# A nanobody against a BetI-type repressor domain from Rhodococcus hoagii

Target, a BetI-type transcriptional repressor C-terminal domain-containing protein: MRHYFPNSEDMLAEALSLARAQQRRRIDSMVVSATPQQHVKQLWREALPLTEESRLEAQVWLAVQVAIKTTRVAEVLDSIDAELDHLCEWTATVLAPASAPAVTGAEIRAFTDGLTMNAVLRPRTFSFDQVAILFDSYLARLQ

Starting nanobody: QVQLQESGGGLVQPGGSLRLSCAASGTLSYILKMGWYRQAPGKERELVASIWFNGSATYAESVEGRFTISRDNVKNTLYLQMNSLKPEDTAMYYCRDLFGNSWGQGTQVTVSS

Here is the predicted structure of the unmutated complex.
Amino acid sequence: MRHYFPNSEDMLAEALSLARAQQRRRIDSMVVSATPQQHVKQLWREALPLTEESRLEAQVWLAVQVAIKTTRVAEVLDSIDAELDHLCEWTATVLAPASAPAVTGAEIRAFTDGLTMNAVLRPRTFSFDQVAILFDSYLARLQ
Amino acid sequence: QVQLQESGGGLVQPGGSLRLSCAASGTLSYILKMGWYRQAPGKERELVASIWFNGSATYAESVEGRFTISRDNVKNTLYLQMNSLKPEDTAMYYCRDLFGNSWGQGTQVTVSS
Repeated sequence: MRHYFPNSEDMLAEALSLARAQQRRRIDSMVVSATPQQHVKQLWREALPLTEESRLEAQVWLAVQVAIKTTRVAEVLDSIDAELDHLCEWTATVLAPASAPAVTGAEIRAFTDGLTMNAVLRPRTFSFDQVAILFDSYLARLQ
Repeated sequence: QVQLQESGGGLVQPGGSLRLSCAASGTLSYILKMGWYRQAPGKERELVASIWFNGSATYAESVEGRFTISRDNVKNTLYLQMNSLKPEDTAMYYCRDLFGNSWGQGTQVTVSS
């Protein structure tokens, strides 16, 4: 494998880009016919590690977080962070109207990053079902 | 709630061009995905083009290469540039906030045969 990637930057950036593309394809194929609240759940089910496929994507994302970040890897991460931050802000807007003293996108980001980290590092405790239950319970408390 | 208002439709000859606009209330930075749909007489409403908040766009096969979707977050406006128009492009065109499930009222595009 290393003989085809002269440095670890190319390999990490490529893996992260492929994981992102895979996730994007699943989201693009979603049927859009539900309420905004239902769409929150649909989108997060593709972003959270709730299947073998999405857990592998999360594993790549987490591995990159602990690596020494080169310029190329950092640029890909910045793009992913912008997308996640927008998803979190949109989630807050849909679930907690602007006039309420509601959760922020940053708080949603902290919670979902923690769920993702635990699902990757502790899969026996944070099974797919447990991650889904915890996320649904969290969203219910925000409404 | 996001409110959407289309404009820019009209009558045009085959081979001509039109630019549709969709004004959105609020900021587009909180709208994850926007799209243009169209409905020809007697047909179902179909997706023509969609665009993510980061500019990534997808097109129906029938319009690829001829239509360009874009968004301007400063003006809070979604655009559809339609070139090389054909009679089969005749339809009512709607702007949609896909995940907010909001529709505009539509703007008519008529390409004379």

The site was largely helical. The starting binder's CDR1 lay against target His86, Leu87, Glu89 and Trp90. CDR2 met target Arg24, Ile27, Asp28 and Glu83, while CDR3 reached target His39, Leu43, Trp90 and the backbone of Val32 and Ala34.

All structures and binding changes were computed, and none was checked by experiment. Numbering is sequential along each chain, not by an antibody scheme. Every mutation was in the binder, and each mutant was built on and compared with the baseline, the best design so far.

## CDR2, CDR3 and the target's Val32 loop

The mutant combining phenylalanine 53 to leucine, serine 56 to arginine and asparagine 101 to isoleucine was predicted to underperform the baseline by far. It had no reliable pose. Binder Phe53 had rested on target Glu83 and His86, and Asn101 had hydrogen-bonded to the target's Ala34 backbone, which an isoleucine side chain cannot do. An arginine at 56 may also have been repelled by target Arg24.

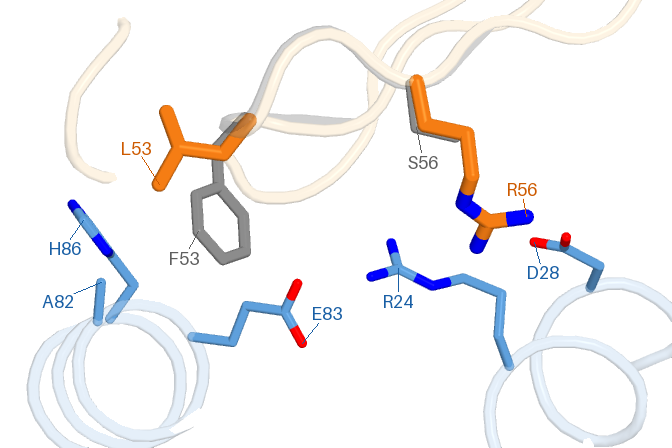
Phenylalanine 53 to leucine and serine 56 to arginine, laid onto the earlier pose near target Arg24, Glu83 and His86, with old side chains gray, new ones orange and target residues blue. These views use one predicted model apiece and draw its polar contacts as dashes; the discussion ignores those that don't recur across predictions.

Tryptophan 52 to phenylalanine with phenylalanine 99 to leucine: a far worse predicted binder, with no dependable placement. Binder Trp52 had packed on target Arg24 and Ile27 and hydrogen-bonded to Asp28, and phenylalanine lacks its ring NH. Binder Phe99 had lain against target His39, Leu43 and Trp90, a patch that leucine might fill less well.

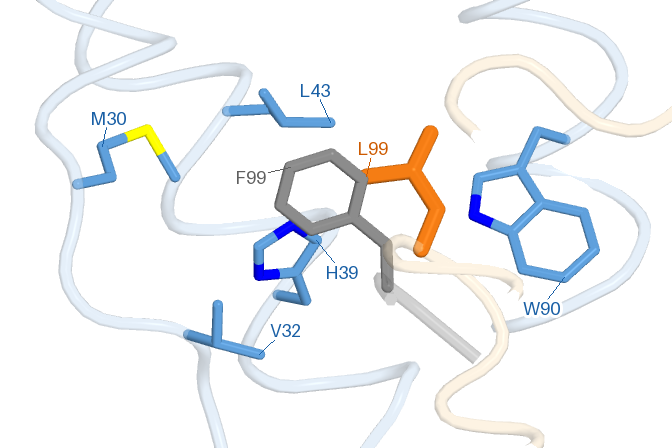
Phenylalanine 99 to leucine beside target His39, Leu43 and Trp90.

When threonine 58 to asparagine was applied, predicted binding went down. Binder Thr58 had only grazed target Asp28, so lost contacts did not explain the result or the mutant's uncertain pose.

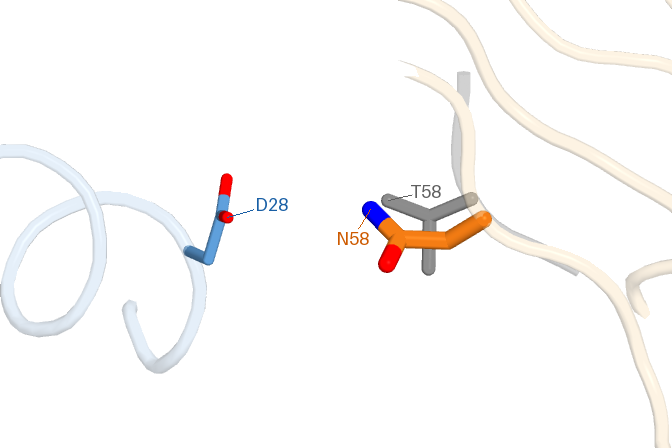
Threonine 58 to asparagine beside target Asp28.

Against the baseline, arginine 96 to glutamate with asparagine 101 to aspartate was predicted to leave a much poorer binder. No clear pose emerged. The original side chains had hydrogen-bonded to the target backbone at Val32 and Ala34, respectively. Carboxylates cannot donate to backbone carbonyls, a plausible reason for the drop.

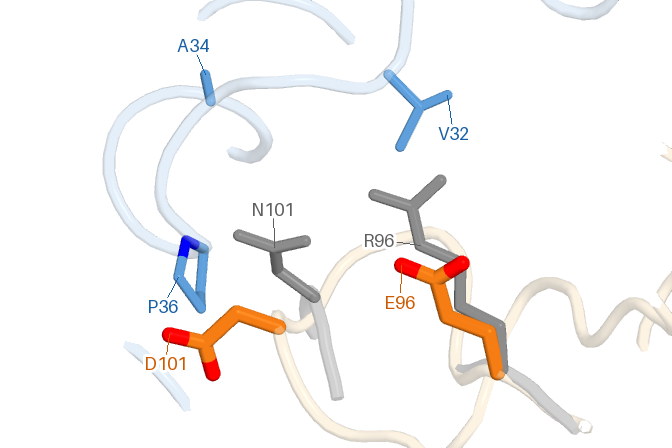
Arginine 96 to glutamate and asparagine 101 to aspartate, laid onto the earlier pose near target Val32 and Ala34.

What leucine 98 to isoleucine did to modelled binding was strengthen it. Both side chains packed on target Val32, so the contacts offered no explanation, though branching nearer the backbone may have steadied CDR3. This mutant became the baseline.

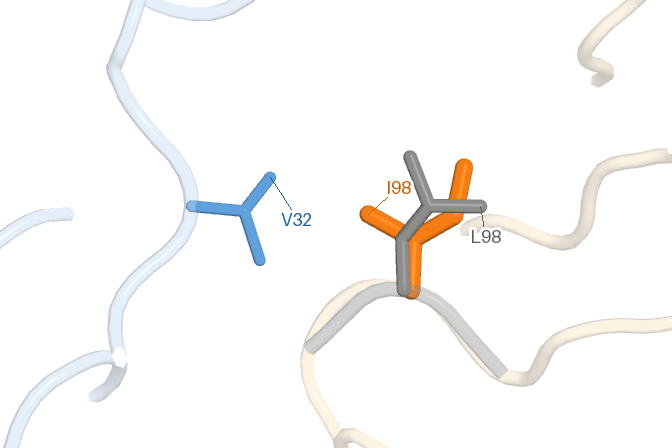
Leucine 98 to isoleucine beside target Val32.

With isoleucine 31 to valine and tryptophan 52 to phenylalanine in place, the target was predicted to be engaged far worse, and the pose was unresolved. Binder Ile31 had made no lasting contact, whereas Trp52 had held target Ile27 and Asp28. Suspicion again fell on losing the tryptophan, though it was never changed alone.

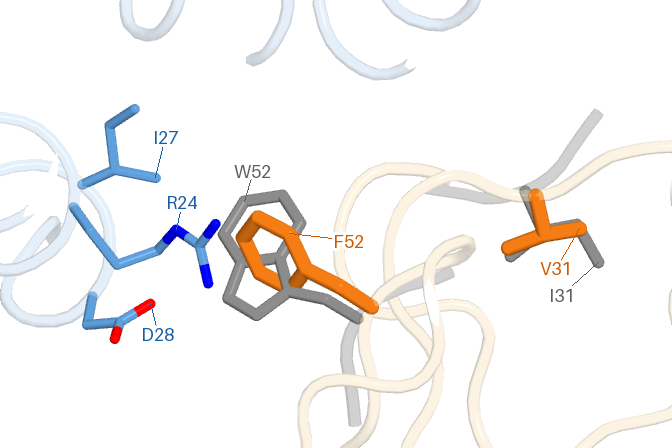
Tryptophan 52 to phenylalanine and isoleucine 31 to valine, with target Arg24, Ile27 and Asp28.

The alanine 57 to threonine mutant roughly paralleled the baseline in predicted binding. Neither side chain kept contact with the target, and the mutation was not retained at this stage.

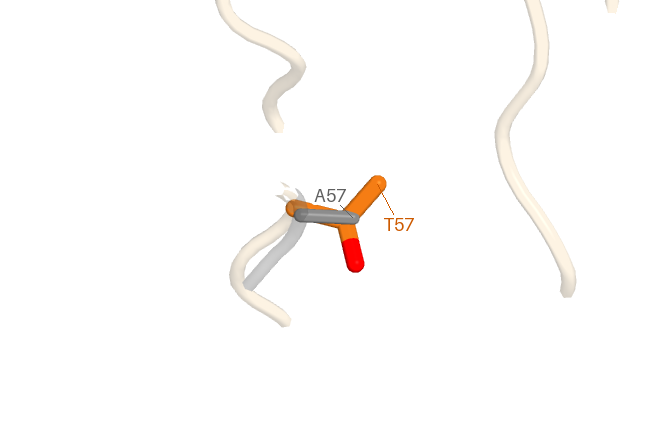
Alanine 57 to threonine, with no target residue close enough to draw.

## The target's Trp90 patch and Arg24 edge

Leucine 32 to phenylalanine with phenylalanine 99 to tryptophan: a much worse predicted binder, lacking a credible pose. Binder Leu32 had packed on target His86, Leu87 and Trp90, and Phe99 shared Trp90 with it. Enlarging both may have overcrowded the patch.

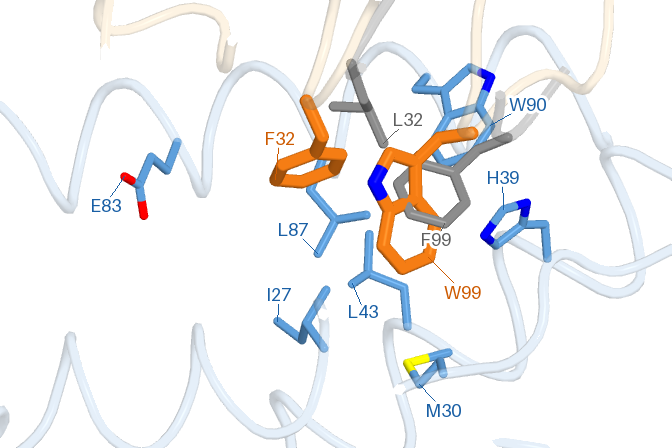
Leucine 32 to phenylalanine and phenylalanine 99 to tryptophan near target Leu43, Leu87 and Trp90.

When serine 56 to aspartate and threonine 58 to asparagine were applied together, computed binding went up. At binder position 56, a hydrogen bond to target Arg24 became a salt bridge, and binder Asn58 hydrogen-bonded to target Asp28. Asn58 alone had fared worse on the starting design, so its value may have depended on Asp56 or Ile98. Both mutations joined the baseline.

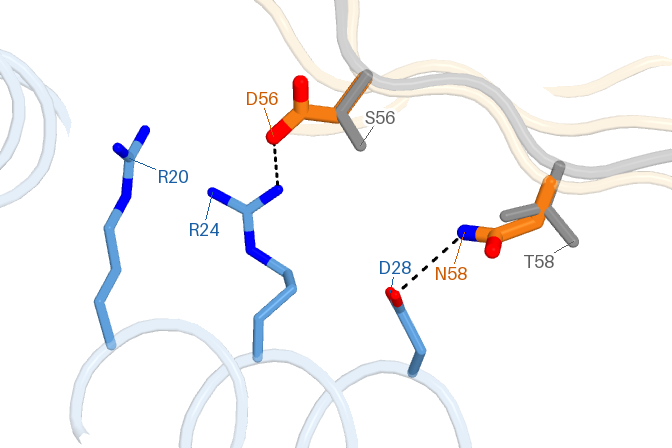
Serine 56 to aspartate and threonine 58 to asparagine near target Arg20, Arg24 and Asp28.

Asparagine 54 to glutamine with phenylalanine 99 to methionine was predicted to leave a far poorer binder, which could not be placed reliably. Binder Asn54 had hydrogen-bonded to target Glu83. The longer amide may have overshot, or flexible methionine may have been a poor substitute for a ring against target His39, Leu43 and Trp90.

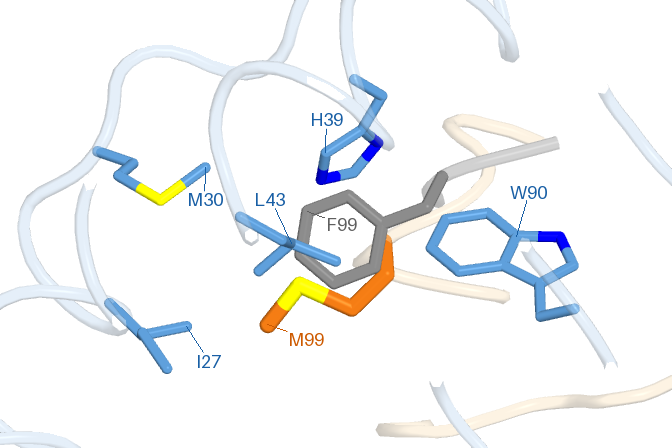
Phenylalanine 99 to methionine near target His39, Leu43 and Trp90.

What asparagine 54 to aspartate did to predicted binding was weaken it. Binder Asp54 formed salt bridges with target Arg20 and Arg24 but gave up the hydrogen bond to Glu83. Another negative charge near target Glu83 and binder Asp56 may have cost more than the bridges returned.

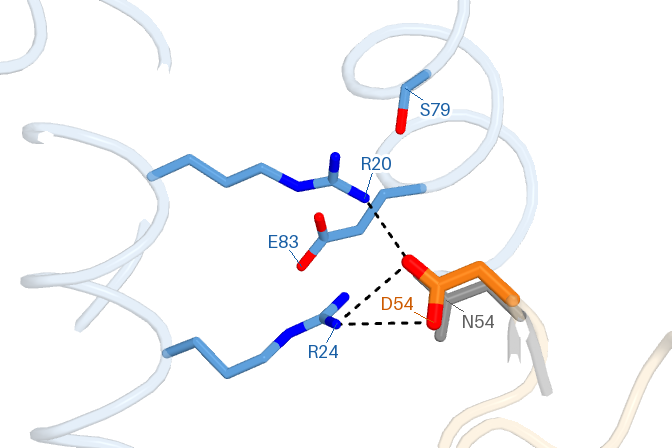
Asparagine 54 to aspartate among target Arg20, Arg24, Ser79 and Glu83.

## CDR1, CDR2 and the target's His86 helix

With tyrosine 30 to lysine, leucine 32 to proline and phenylalanine 99 to tyrosine in place, the target was engaged worse in the model. Binder Pro32 and Tyr99 kept their predecessors' contacts, while Lys30 traded packing on target Glu89 for a light touch on His86 and Trp90. Binder Ser29 gained a backbone hydrogen bond to target His86, and Asn54 lost its bond to Glu83. No single cause stood out.

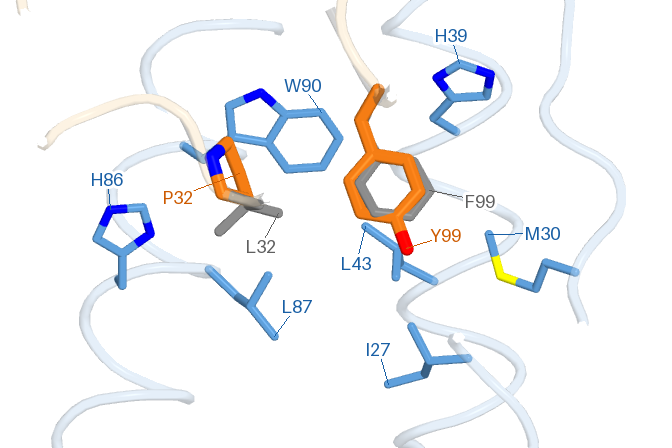
Phenylalanine 99 to tyrosine and leucine 32 to proline near target His39, His86, Leu87 and Trp90.

The mutant with tyrosine 30 to phenylalanine and asparagine 58 to threonine underperformed the baseline in predicted binding. Binder Phe30 moved from target Glu89 onto His86, Leu87 and Trp90, and Leu32 lost Trp90. Binder Asn54 switched from target Glu83 to Arg24, and positions 52 and 58 both lost hydrogen bonds to target Asp28. New packing, including binder Leu28 on Trp90, apparently did not compensate.

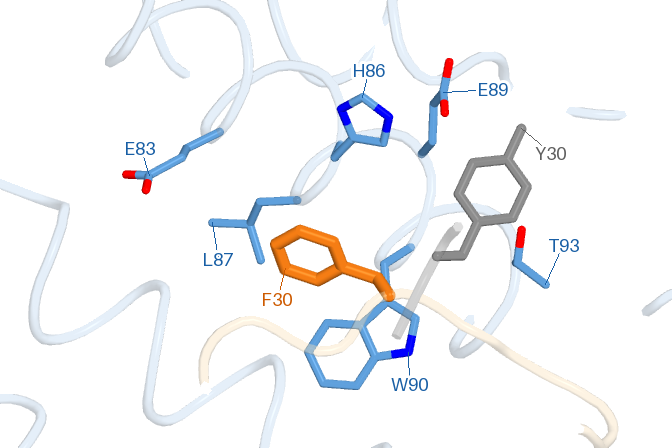
Tyrosine 30 to phenylalanine near target His86, Leu87, Glu89 and Trp90.

Leucine 28 to isoleucine: essentially no change in predicted binding. Neither side chain touched the target steadily. Binder Arg96 and Phe99 picked up contacts with target Val32, while Asn54 lost Glu83. The baseline kept leucine.

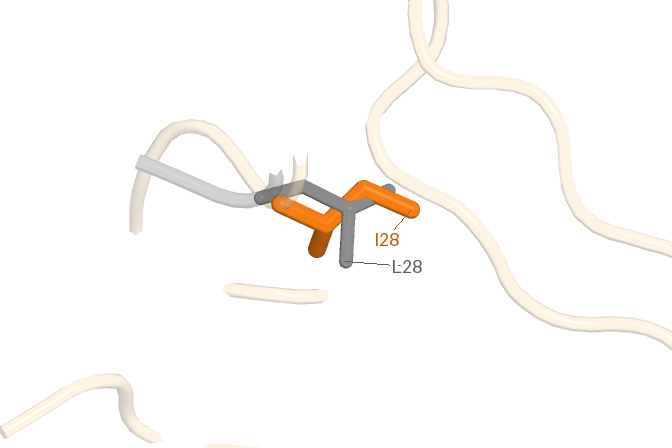
Leucine 28 to isoleucine, with no target residue within drawing range.

When tyrosine 30 to lysine and alanine 57 to threonine were applied, predicted binding went up. Binder Lys30 left target Glu89 and only brushed His86 and Trp90, and Thr57 stayed clear of the target. Binder Arg96 gained a hydrogen bond to the target's Val32 backbone, and Phe99 packed on that valine, but similar contacts had appeared in the previous mutant without benefit. Thr57's earlier neutrality hinted at Lys30, though the mechanism was unclear. Both were carried forward.

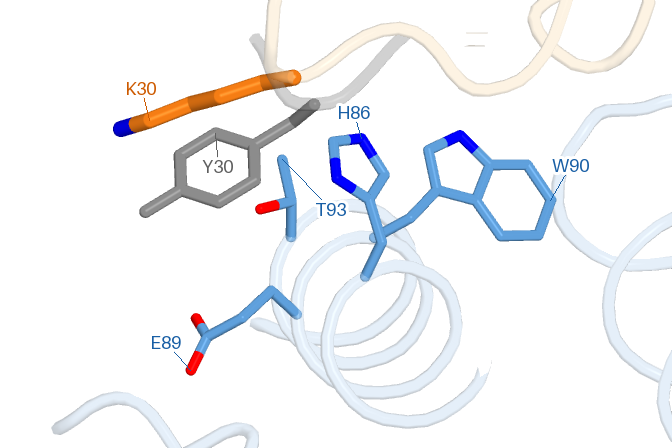
Tyrosine 30 to lysine near target His86, Glu89 and Trp90.

Against this baseline, phenylalanine 53 to methionine was predicted to leave a far poorer binder. Binder Met53 kept target Glu83 and His86 but lost Ala82. Despite new contacts nearby, binder Leu32 slipped off target Leu87 and Trp90, and Trp52 lost its hydrogen bond to Asp28. The flexible chain may have braced its neighbours less well.

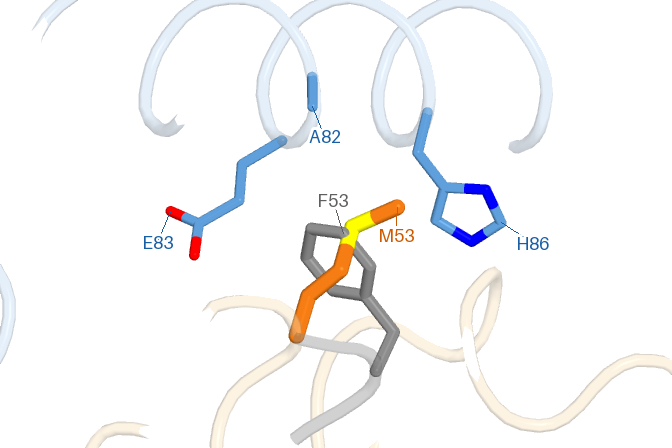
Phenylalanine 53 to methionine against target Ala82, Glu83 and His86.

What isoleucine 31 to asparagine, lysine 33 to asparagine and phenylalanine 53 to isoleucine together did to computed binding was strengthen it. The pose shifted. Binder Ile53 kept target Ala82, Glu83 and His86, while Asn31 and Asn33 only skimmed His86. The salt bridge from binder Lys33 to target Asp28 vanished, and framework Tyr37 now packed on Asp28 and hydrogen-bonded to its backbone. Binder Leu32 left target His86, Leu87 and Trp90, as Leu28 settled on Trp90. The gain may have come from this reseating and could not be assigned to one mutation. All three entered the baseline.

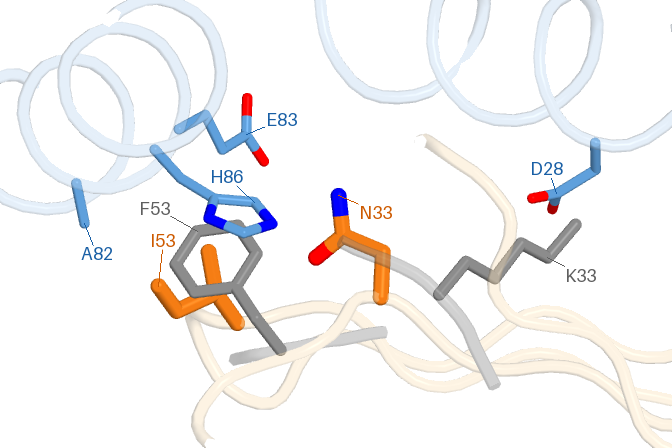
Phenylalanine 53 to isoleucine and lysine 33 to asparagine, with target Asp28, Ala82, Glu83 and His86.

With serine 50 to asparagine and isoleucine 98 to valine in place, the target was predicted to be engaged far worse. Binder Asn50 kept the hydrogen bond to target Asp28 and added packing there, and Val98 kept the backbone bond to target His39. A close like-charge approach between binder Asp56 and target Glu83 even disappeared, so the contacts did not account for the loss.

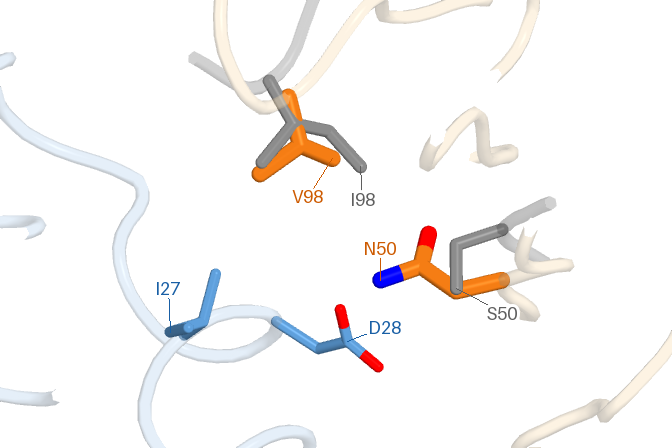
Serine 50 to asparagine and isoleucine 98 to valine, with target Ile27 and Asp28.

## The whole interface

The best design added Lys30, Asn31, Asn33, Ile53, Asp56, Thr57, Asn58 and Ile98 to the starting scaffold. It had a confidently modelled interface and was predicted to bind far better than the start.

Final nanobody: QVQLQESGGGLVQPGGSLRLSCAASGTLSKNLNMGWYRQAPGKERELVASIWINGDTNYAESVEGRFTISRDNVKNTLYLQMNSLKPEDTAMYYCRDIFGNSWGQGTQVTVSS

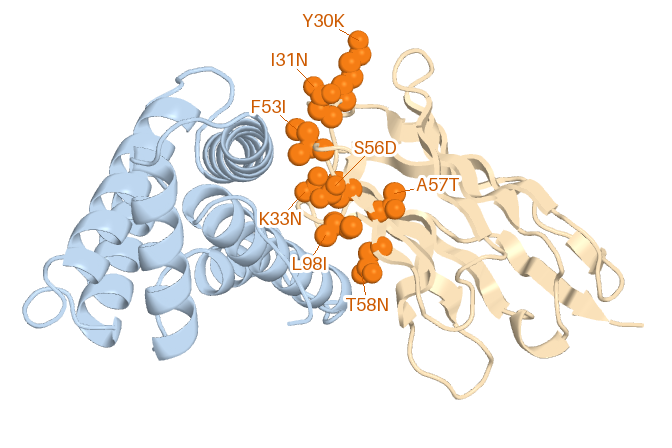
The final complex, with the target pale blue, the binder pale orange and side chains that differ from the start as orange spheres.

The predictions favored surrounding target Asp28 with neutral hydrogen-bond donors: binder Ser50, Trp52 and Asn58 bonded to it, while Tyr37 and Arg96 held its backbone. They favored an acid at binder position 56 facing target Arg24, a neutral amide at 54 by target Ser79, and Asn101 at the target's Ala34 backbone.

For packing, they favored binder Phe99 against target Leu43, His86, Leu87 and Trp90, with Leu28 on Trp90 and Thr93. Binder position 53 suited phenylalanine or, in the shifted pose, isoleucine over target Ala82, Glu83 and His86. Position 98 did better with isoleucine than leucine.

The clearest things to avoid were methionine at binder position 53 and aspartate at 54. Every mutant that replaced binder Trp52, Arg96, Phe99 or Asn101 also had poorer predicted binding, although each carried more than one mutation.